Designing a minibinder against Microbacterium single-stranded DNA-binding protein

A tryptophan on a strand, with lysine, arginine and glutamate side chains nearby, marks this site on the single-stranded DNA-binding protein of Microbacterium. All structures and outcomes here come from computation, and none has been measured in an experiment.

Target sequence: MSDRITVIGNIATEPEQRRTGTGVPVTSFRLASTQRHRDQQSGEWVDGATNWYRISVFRTLGENAFASLRKGQRVLVDGRLRLREWEANGKKGTEVEIDADAIGPDLKWGTAVFHRKAAGEASASGQPADEPDWSVPGSTGSNAPEGGDGAWVAAGAAGEAGPTPF

Starting binder, 86 residues: DYYLRVIRKFFRENPRERRAFYRELRRRVRAGGFTNQSYYDLFYNLLANDRFARALRREGLGILSREQELMLFSGFIQFLEDYLRQ

Here is the predicted structure of the unmutated complex.
């Protein structure tokens, strides 16, 4: 039985692809979730504690995350929580890992353009992108036209997302 | 010892990052409650630093295995403890 968790935070290290010992593709990165609160004395928003997570995204979701996500972007991650012990230099502690079941950009800070996988690139679908698929519930749920180019969205989130400076 | 040297080289070559890092370290020490979690949090702040990420790539450490990450973390702990003993 796995505990489930949903977190929102910023991608703090560049996503990297690798393969597990059994050959399964995985994309991983560190996620920093910093809680901001209002300082009662000044009225200013200040950063509180940062929770660090290791995010692992497997298989096709991992490949799509690697192609879509960059360091600095704010994301929502939903998945399975694992606690893993570390030991280094005579010290012990616990790190928090999340095996992602779903991941996406946090649209509170901007817009995004979604591109369905093109026919013929992978064996995932085989359906042309311009035809609805009535056999899969929700596959036609967004008939909205494709927005502008996909590059115009990301700039607004990066400035607030960084970890605490040294 | 190699991973400690990587960290020492980085801070020697990047004085702005060194000053900001020591300022934050002193702030946390003055606030009290410095724990094993504090080493962990500071290490991942360092890993998130773009200049440090570039320094790691130049050393051939752009992608870290779990074992290498722990060795680098061990070197980082030693680096902090050497500073805190002064």
């Amino acid at each position: 039985m796995s505990d489930r968790i949903t977190v929102i935070g910023n991608i703090a290290t560049e996503p990297e692809q690798r393969r597990t010992g059994t050959g399964v593709p995985v994309t991983s990165f560190r996620l920093a979730s910093t809680q901001r609160h209002r300082d009662q004395q000044s009225g200013e928003w200040v950063d509180g504690a940062t929770n660090w997570y290791r995010i692992s995204v497997f298989r096709t979701l991992g490949e799509n995350a690697f192609a879509s996500l960059r360091k600095g972007q704010r994301v929502l991650v939903d998945g399975r929580l694992r606690l893993r012990e570390w030991e280094a230099n005579g010290k012990k502690g616990t790190e928090v890992e999340i095996d992602a079941d779903a991941i996406g950009p946090d649209l509170k800070w901007g817009t995004a353009v979604f591109h369905r996988k093109a026919a013929g690139e992978a064996s995932a679908s085989g359906q042309p992108a311009d035809e609805p698929d009535w056999s899969v519930p929700g596959s036609t749920g967004s008939n909205a036209p494709e927005g502008g180019d996909g590059a115009w969205v990301a700039a607004g989130a990066a400035g607030e997302a960084g970890p605490t400076p040294f | 010892d190699y991973y400690l040297r990587v960290i020492r080289k980085f801070f020697r070559e990047n004085p702005r990052e060194r000053r900001a890092f020591y300022r934050e370290l002193r702030r946390r020490v003055r606030a009290g409650g410095f724990t094993n979690q504090s080493y962990y949090d500071l290490f991942y702040n360092l890993l998130a630093n773009d200049r440090f990420a570039r320094a790691l790539r130049r050393e051939g450490l752009g992608i870290l295995s779990r074992e290498q990450e722990l060795m680098l973390f061990s070197g980082f702990i030693q680096f902090l403890e050497d500073y805190l003993r002064q």

That tryptophan is the target's Trp86, and the binder faces the site mainly with helices 3 and 5. Each step makes substitutions in the parent, meaning the best binder so far. Residues belong to the binder unless marked as the target's.

Problem: What does Tyr40→Asn do in helix 3?

Solution: It is predicted to be severely damaging. The tyrosine lies against target Trp86 and Glu95 and hydrogen-bonds to the glutamate, whereas the variant cannot be placed reliably. Asparagine is probably too short to do the same work.

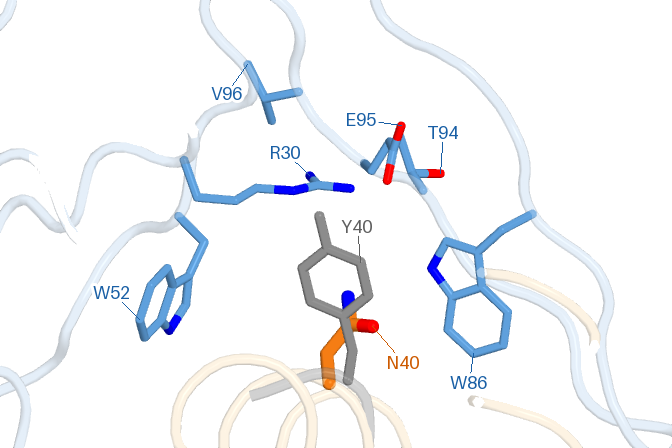
Tyr40→Asn on the parent's pose, with the old side chain gray, the new one orange, and target residues including Trp86 and Glu95 blue. Here and below, any dashes link polar atoms that lie close in one sampled model; only those that persist from model to model count as bonds in the text.

Problem: How does Tyr44→Gln fare, one turn along?

Solution: It scores far below the parent. Tyr44 rests on target Arg30 and Trp52, with a hydrogen bond to the arginine. No convincing complex emerges with glutamine, which can hydrogen-bond but may offer too little nonpolar surface.

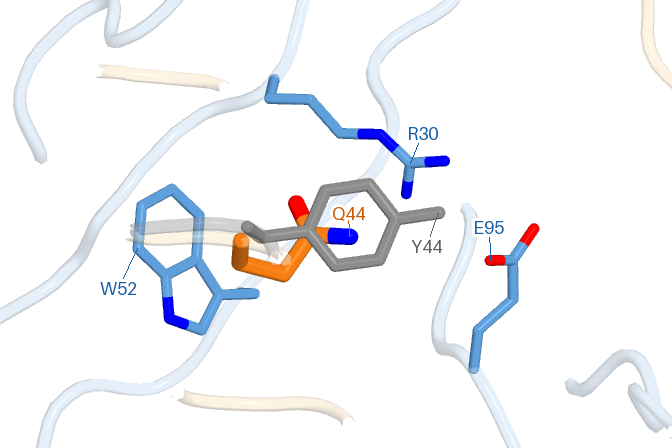
Tyr44→Gln on the parent's pose, beside target Arg30 and Trp52.

Problem: What follows from Asn36→Thr in helix 3?

Solution: The predicted damage is large. Asn36 nestles against target Trp86 and Lys91 and hydrogen-bonds to the backbone of target Lys92. Threonine only grazes this region, the binder shifts, and Tyr40 trades target Glu95 for other hydrogen bonds. The asparagine's amide may hold the helix in register.

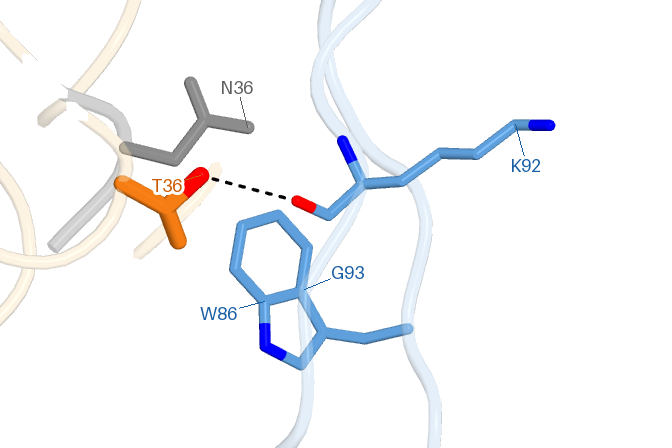
Asn36→Thr near target Trp86, Lys92 and Gly93, with the parent laid onto the new pose.

Problem: What about Asp50→Leu/Phe73→Ile/Ile77→Gln, across helices 4 and 5?

Solution: This step falls far below the parent. Asp50 forms a salt bridge with target Lys71, Phe73 covers target Trp86 and Ala88, and Ile77 meets target Ala88, Asn89 and Lys91. The variant's position is uncertain, and lost charge or altered packing could be responsible.

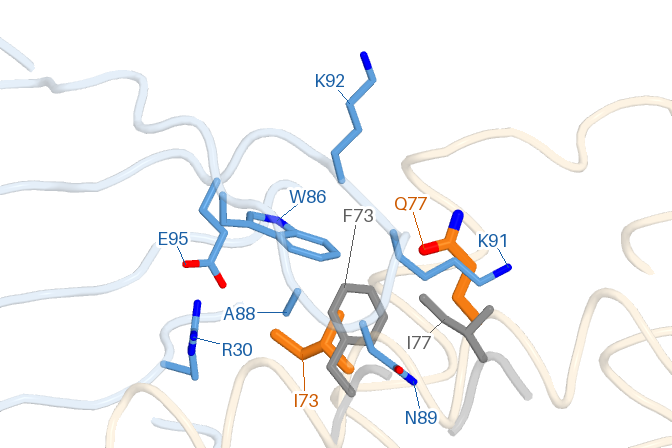
Phe73→Ile/Ile77→Gln with target Trp86, Ala88, Asn89 and Lys91.

Problem: How does Ala20→Leu/Glu69→Gln compare?

Solution: The pair is predicted to be very damaging. Ala20 in helix 2 has no lasting target contact, while Glu69 in helix 5 pairs with target Arg30 and Arg54. Neutralizing it plausibly explains why no dependable complex appears, though the leucine may contribute.

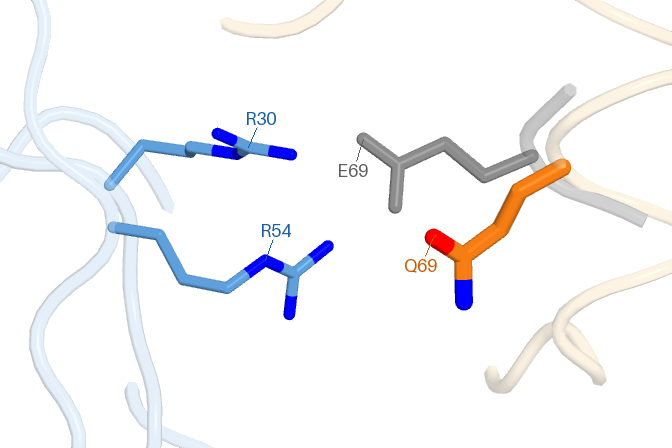
Glu69→Gln on the parent's pose, beside target Arg30 and Arg54.

Problem: What is the effect of Asp41→Met in helix 3?

Solution: It is predicted to be tolerated, scoring about level with the parent, which stays. Aspartate only brushes target Trp52. The longer, nonpolar methionine settles against the ring, but with no evident benefit.

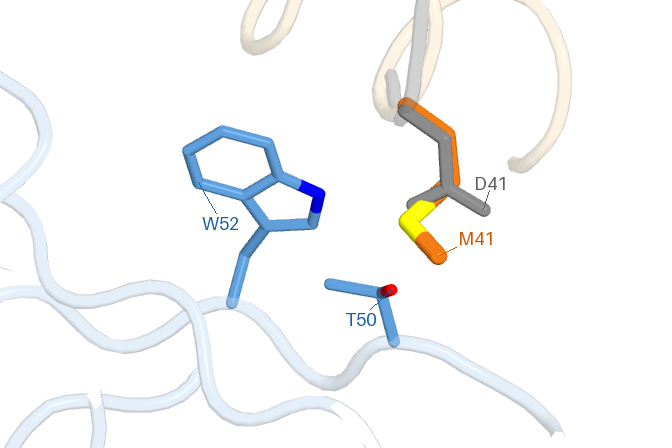
Asp41→Met beside target Thr50 and Trp52.

Problem: What happens with Tyr40→Asn/Tyr44→Val/Asn45→Arg, all in helix 3?

Solution: The combination scores above the parent and replaces it. Asn40 keeps contact with target Trp86 but loses target Glu95. Val44 still meets target Arg30 and Trp52, without the tyrosine's hydrogen bond, and Arg45 lies along that tryptophan, which Asn45 scarcely reaches. The binder shifts, adding hydrogen bonds from Gln37 to the target's Thr94 backbone and from Asp41 to target Trp52. Since Tyr40→Asn alone is damaging, one or both companions apparently compensate.

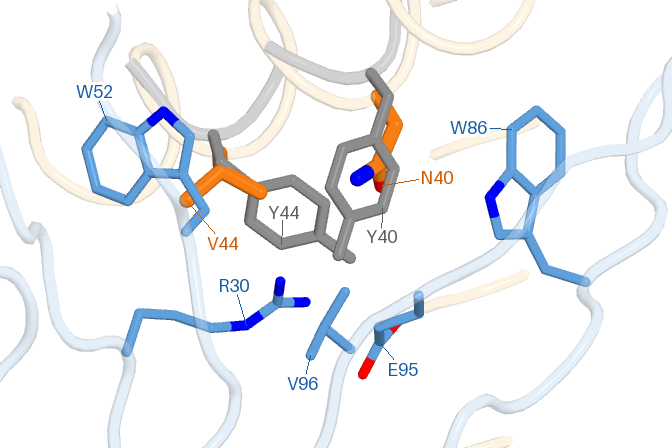
Tyr40→Asn/Tyr44→Val with target Arg30, Trp52, Trp86 and Glu95.

Problem: How does this parent respond to Tyr39→Phe/Ala48→Leu/Glu81→Asp?

Solution: Heavy damage is predicted. Tyr39 and Glu81 flank target Lys91, the glutamate forming a salt bridge, while Ala48 in helix 3 touches target Ala12 and bonds through its backbone to target Lys71. Leucine may crowd that spot, or aspartate may fall short, but the variant's placement is too uncertain to tell.

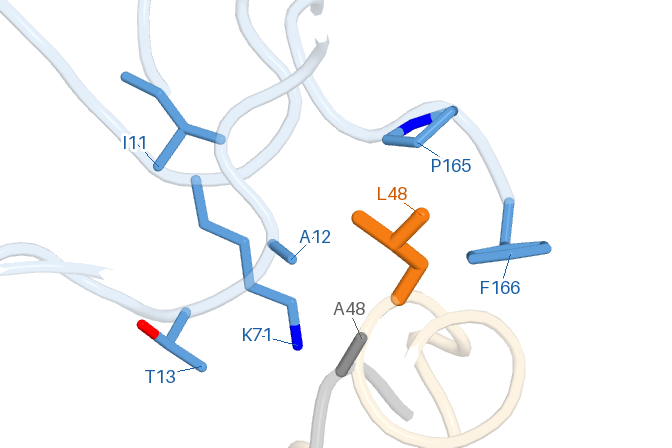
Ala48→Leu near target Ala12, Thr13 and Lys71.

Problem: And Tyr39→Leu alone, in helix 3?

Solution: It scores below the parent. Either side chain touches target Lys91, but with leucine, Asn36 leaves that lysine, Asn40 leaves target Trp86, and Gln37 loses its bond to target Thr94. Despite new contacts elsewhere, the tyrosine seems to seat this stretch better.

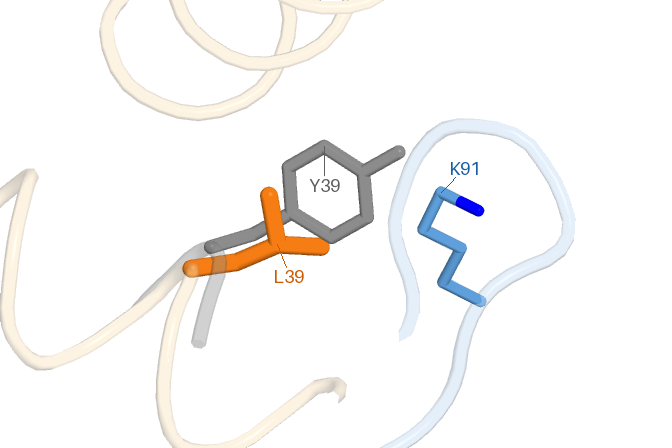
Tyr39→Leu beside target Lys91.

Problem: Where does Arg66→Asn/Glu69→Phe in helix 5 rank?

Solution: It ranks far below the parent. Arg66 pairs with target Glu97, although close to the target's positive Arg54 and Arg84, and Glu69 pairs with target Arg30 and Arg54. The variant finds no clear seat, perhaps because these salt bridges are gone.

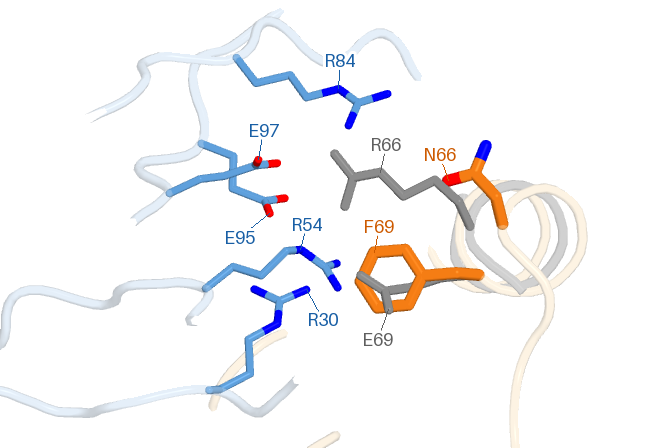
Arg66→Asn/Glu69→Phe on the parent's pose, with target Arg30, Arg54, Arg84 and Glu97.

Problem: What comes of Tyr39→Lys/Ser74→Gly/Ile77→Trp?

Solution: These are predicted to be strongly damaging together. Tyr39 and Ile77 both touch target Lys91, and the Ser74 backbone bonds to target Asn89. With no trustworthy complex to inspect, repulsion between lysines, a helix loosened by glycine and an oversized tryptophan all remain possible causes.

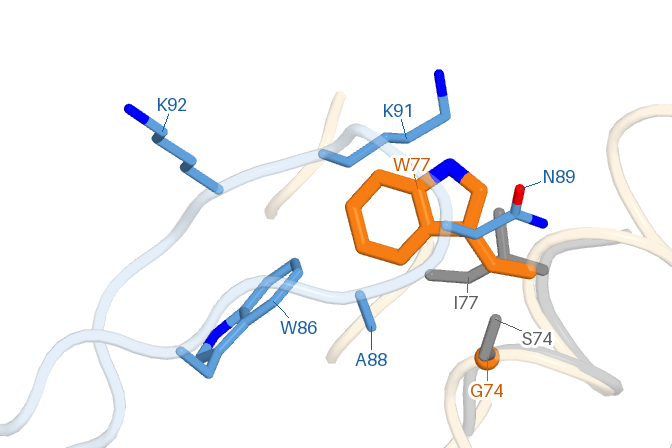
Ser74→Gly/Ile77→Trp on the parent's pose, near target Ala88, Asn89 and Lys91.

Problem: What does Val44→Met/Phe73→Met do?

Solution: It is predicted to be advantageous and becomes the parent. Position 44 retains target Arg30 and Trp52, and position 73 retains target Trp86 and Ala88. Arg45 gains a hydrogen bond to target Thr50 and Arg66 to the target's Glu85 backbone, while Leu64 and Ser74 lose bonds made by their backbones. Flexible methionine may fit these surfaces more closely, though neither substitution is tested alone.

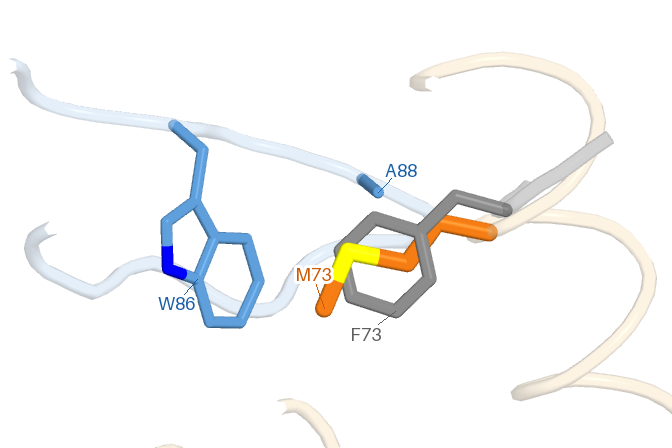
Phe73→Met beside target Trp86 and Ala88.

Problem: How does Asp50→Gly/Glu69→Phe/Glu81→Ala fare?

Solution: The result lies far below the parent. These acids in helices 4 and 5 form salt bridges with the target's Lys71, Arg30, Arg54 and Lys91. Without them the binder has no well-defined position, suggesting that charge pairing matters collectively.

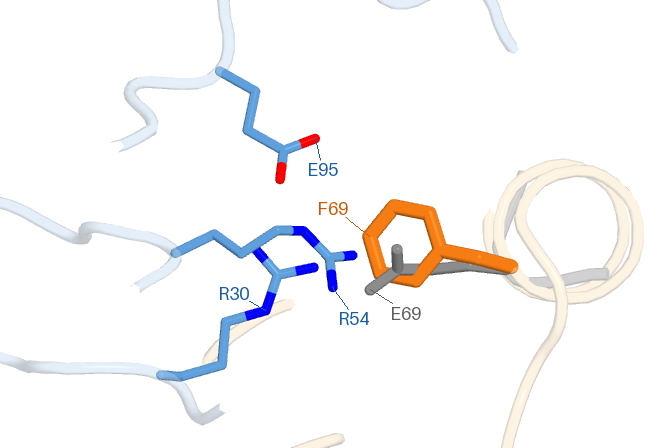
Glu69→Phe on the parent's pose, with target Arg30, Arg54 and Glu95.

Problem: What about Ile77→Val/Glu81→Arg in helix 5?

Solution: This step is predicted to be damaging. The smaller valine keeps target Asn89 and Lys91 but loses target Ala88. Arg81 hydrogen-bonds to that asparagine, yet sets a positive charge beside the lysine in place of a salt bridge. Either change could be costly.

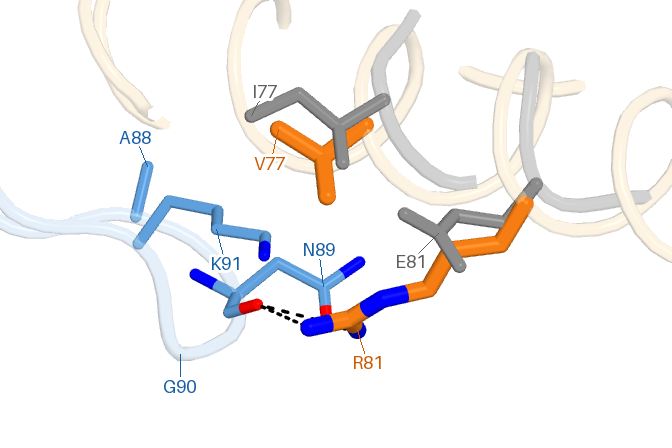
Ile77→Val/Glu81→Arg near target Ala88, Asn89 and Lys91, with the parent laid onto the new pose.

Problem: How does Arg45→Met/Gln78→Asn compare?

Solution: It comes in below the parent. Methionine gives up the arginine's hydrogen bond to target Thr50 and only skims target Trp52, to which Asp41 no longer bonds. In helix 5, Asn78 turns a faint contact with target Asn89 into a hydrogen bond, apparently too little to compensate.

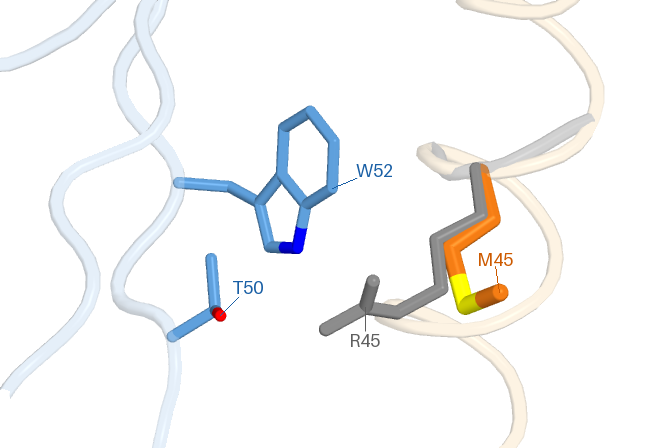
Arg45→Met beside target Thr50 and Trp52.

Problem: What follows from Glu69→Arg/Gln78→Met?

Solution: The prediction is severe damage. Arg69 has no stable partner, whereas glutamate pairs with target Arg30 and Arg54. The binder docks differently, taking position 78 from the edge of target Asn89 to target Thr13. Repulsion from the target's arginines is a likely contributor.

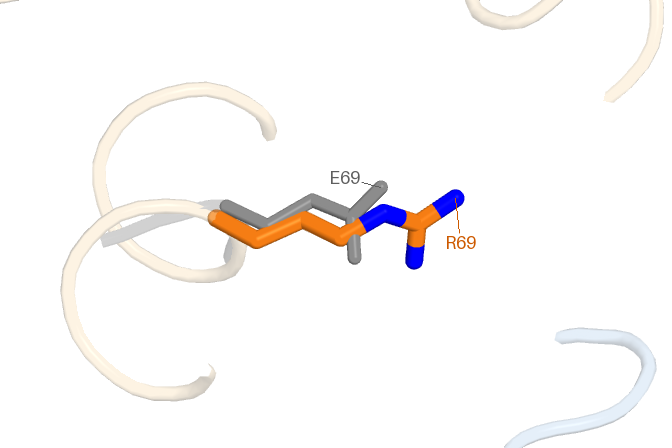
Glu69→Arg with the parent laid onto the new pose and no target residue near enough to draw.

Problem: What does Asn40→Tyr do in the current parent?

Solution: It scores above the parent and is carried forward. Asparagine touches only target Trp86. Tyrosine keeps that contact, lies against target Glu95 and hydrogen-bonds to target Arg30 and Glu95, while Gln37 gains a bond to the tryptophan. As the first step suggests, a ring with a polar tip seems to suit this partly aromatic, partly charged patch.

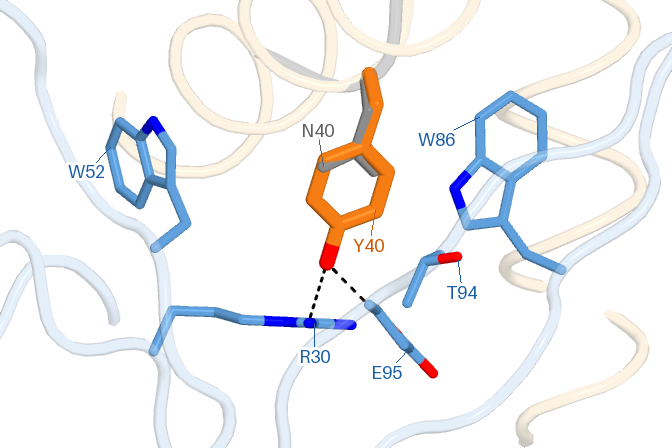
Asn40→Tyr with target Arg30, Trp86 and Glu95.

Problem: What is the effect of Asn36→Leu/Asp41→Trp?

Solution: It is predicted to be damaging. Leucine keeps only target Lys91, giving up target Trp86 and the bond to the target's Lys92 backbone. Trp41 leans on target Trp52 instead of hydrogen-bonding to it, and Gln37 and Arg45 also lose hydrogen bonds. The earlier single substitutions point toward position 36, without proving it responsible.

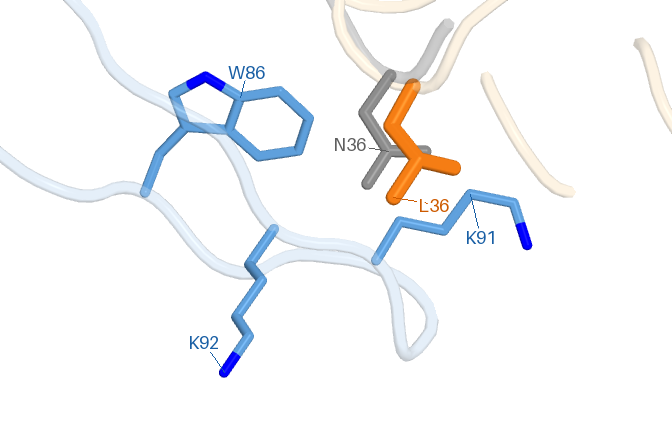
Asn36→Leu beside target Trp86, Lys91 and Lys92.

The best design differs from the start by Tyr44→Met/Asn45→Arg/Phe73→Met. It scores far above the start, and its interface is predicted with confidence.

Final sequence: DYYLRVIRKFFRENPRERRAFYRELRRRVRAGGFTNQSYYDLFMRLLANDRFARALRREGLGILSREQELMLMSGFIQFLEDYLRQ

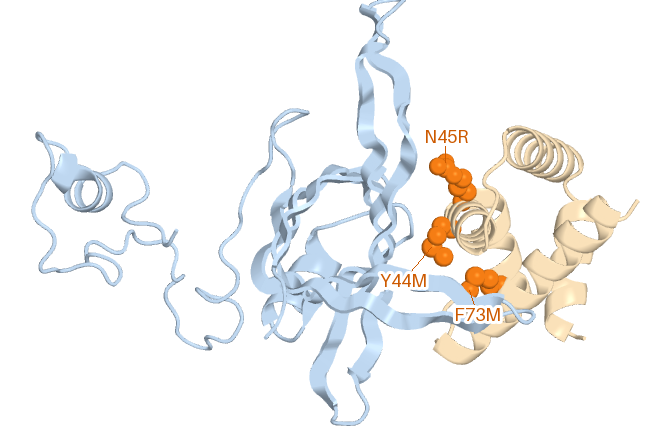
The final complex, with the target pale blue, the binder pale orange and side chains that differ from the start as orange spheres.

In helix 3, the predictions favor asparagine at 36 to reach the target's backbone, tyrosine at 39 against target Lys91, and tyrosine at 40 spanning target Trp86, Arg30 and Glu95. Around target Trp52 they favor nonpolar methionine at 44 and long, polar arginine at 45, both introduced only in combinations, while 41 accepts aspartate or methionine.

Elsewhere they favor designs with methionine at 73 and isoleucine at 77 along the target's Trp86 to Lys91 stretch, and acids at 50, 69 and 81 facing target Lys71, Arg30 and Lys91, respectively. This evidence also comes from combined substitutions. The predictions argue against removing or reversing those charges, replacing Asn36, trading Tyr39 or Tyr40 for smaller side chains, and placing glutamine at 44.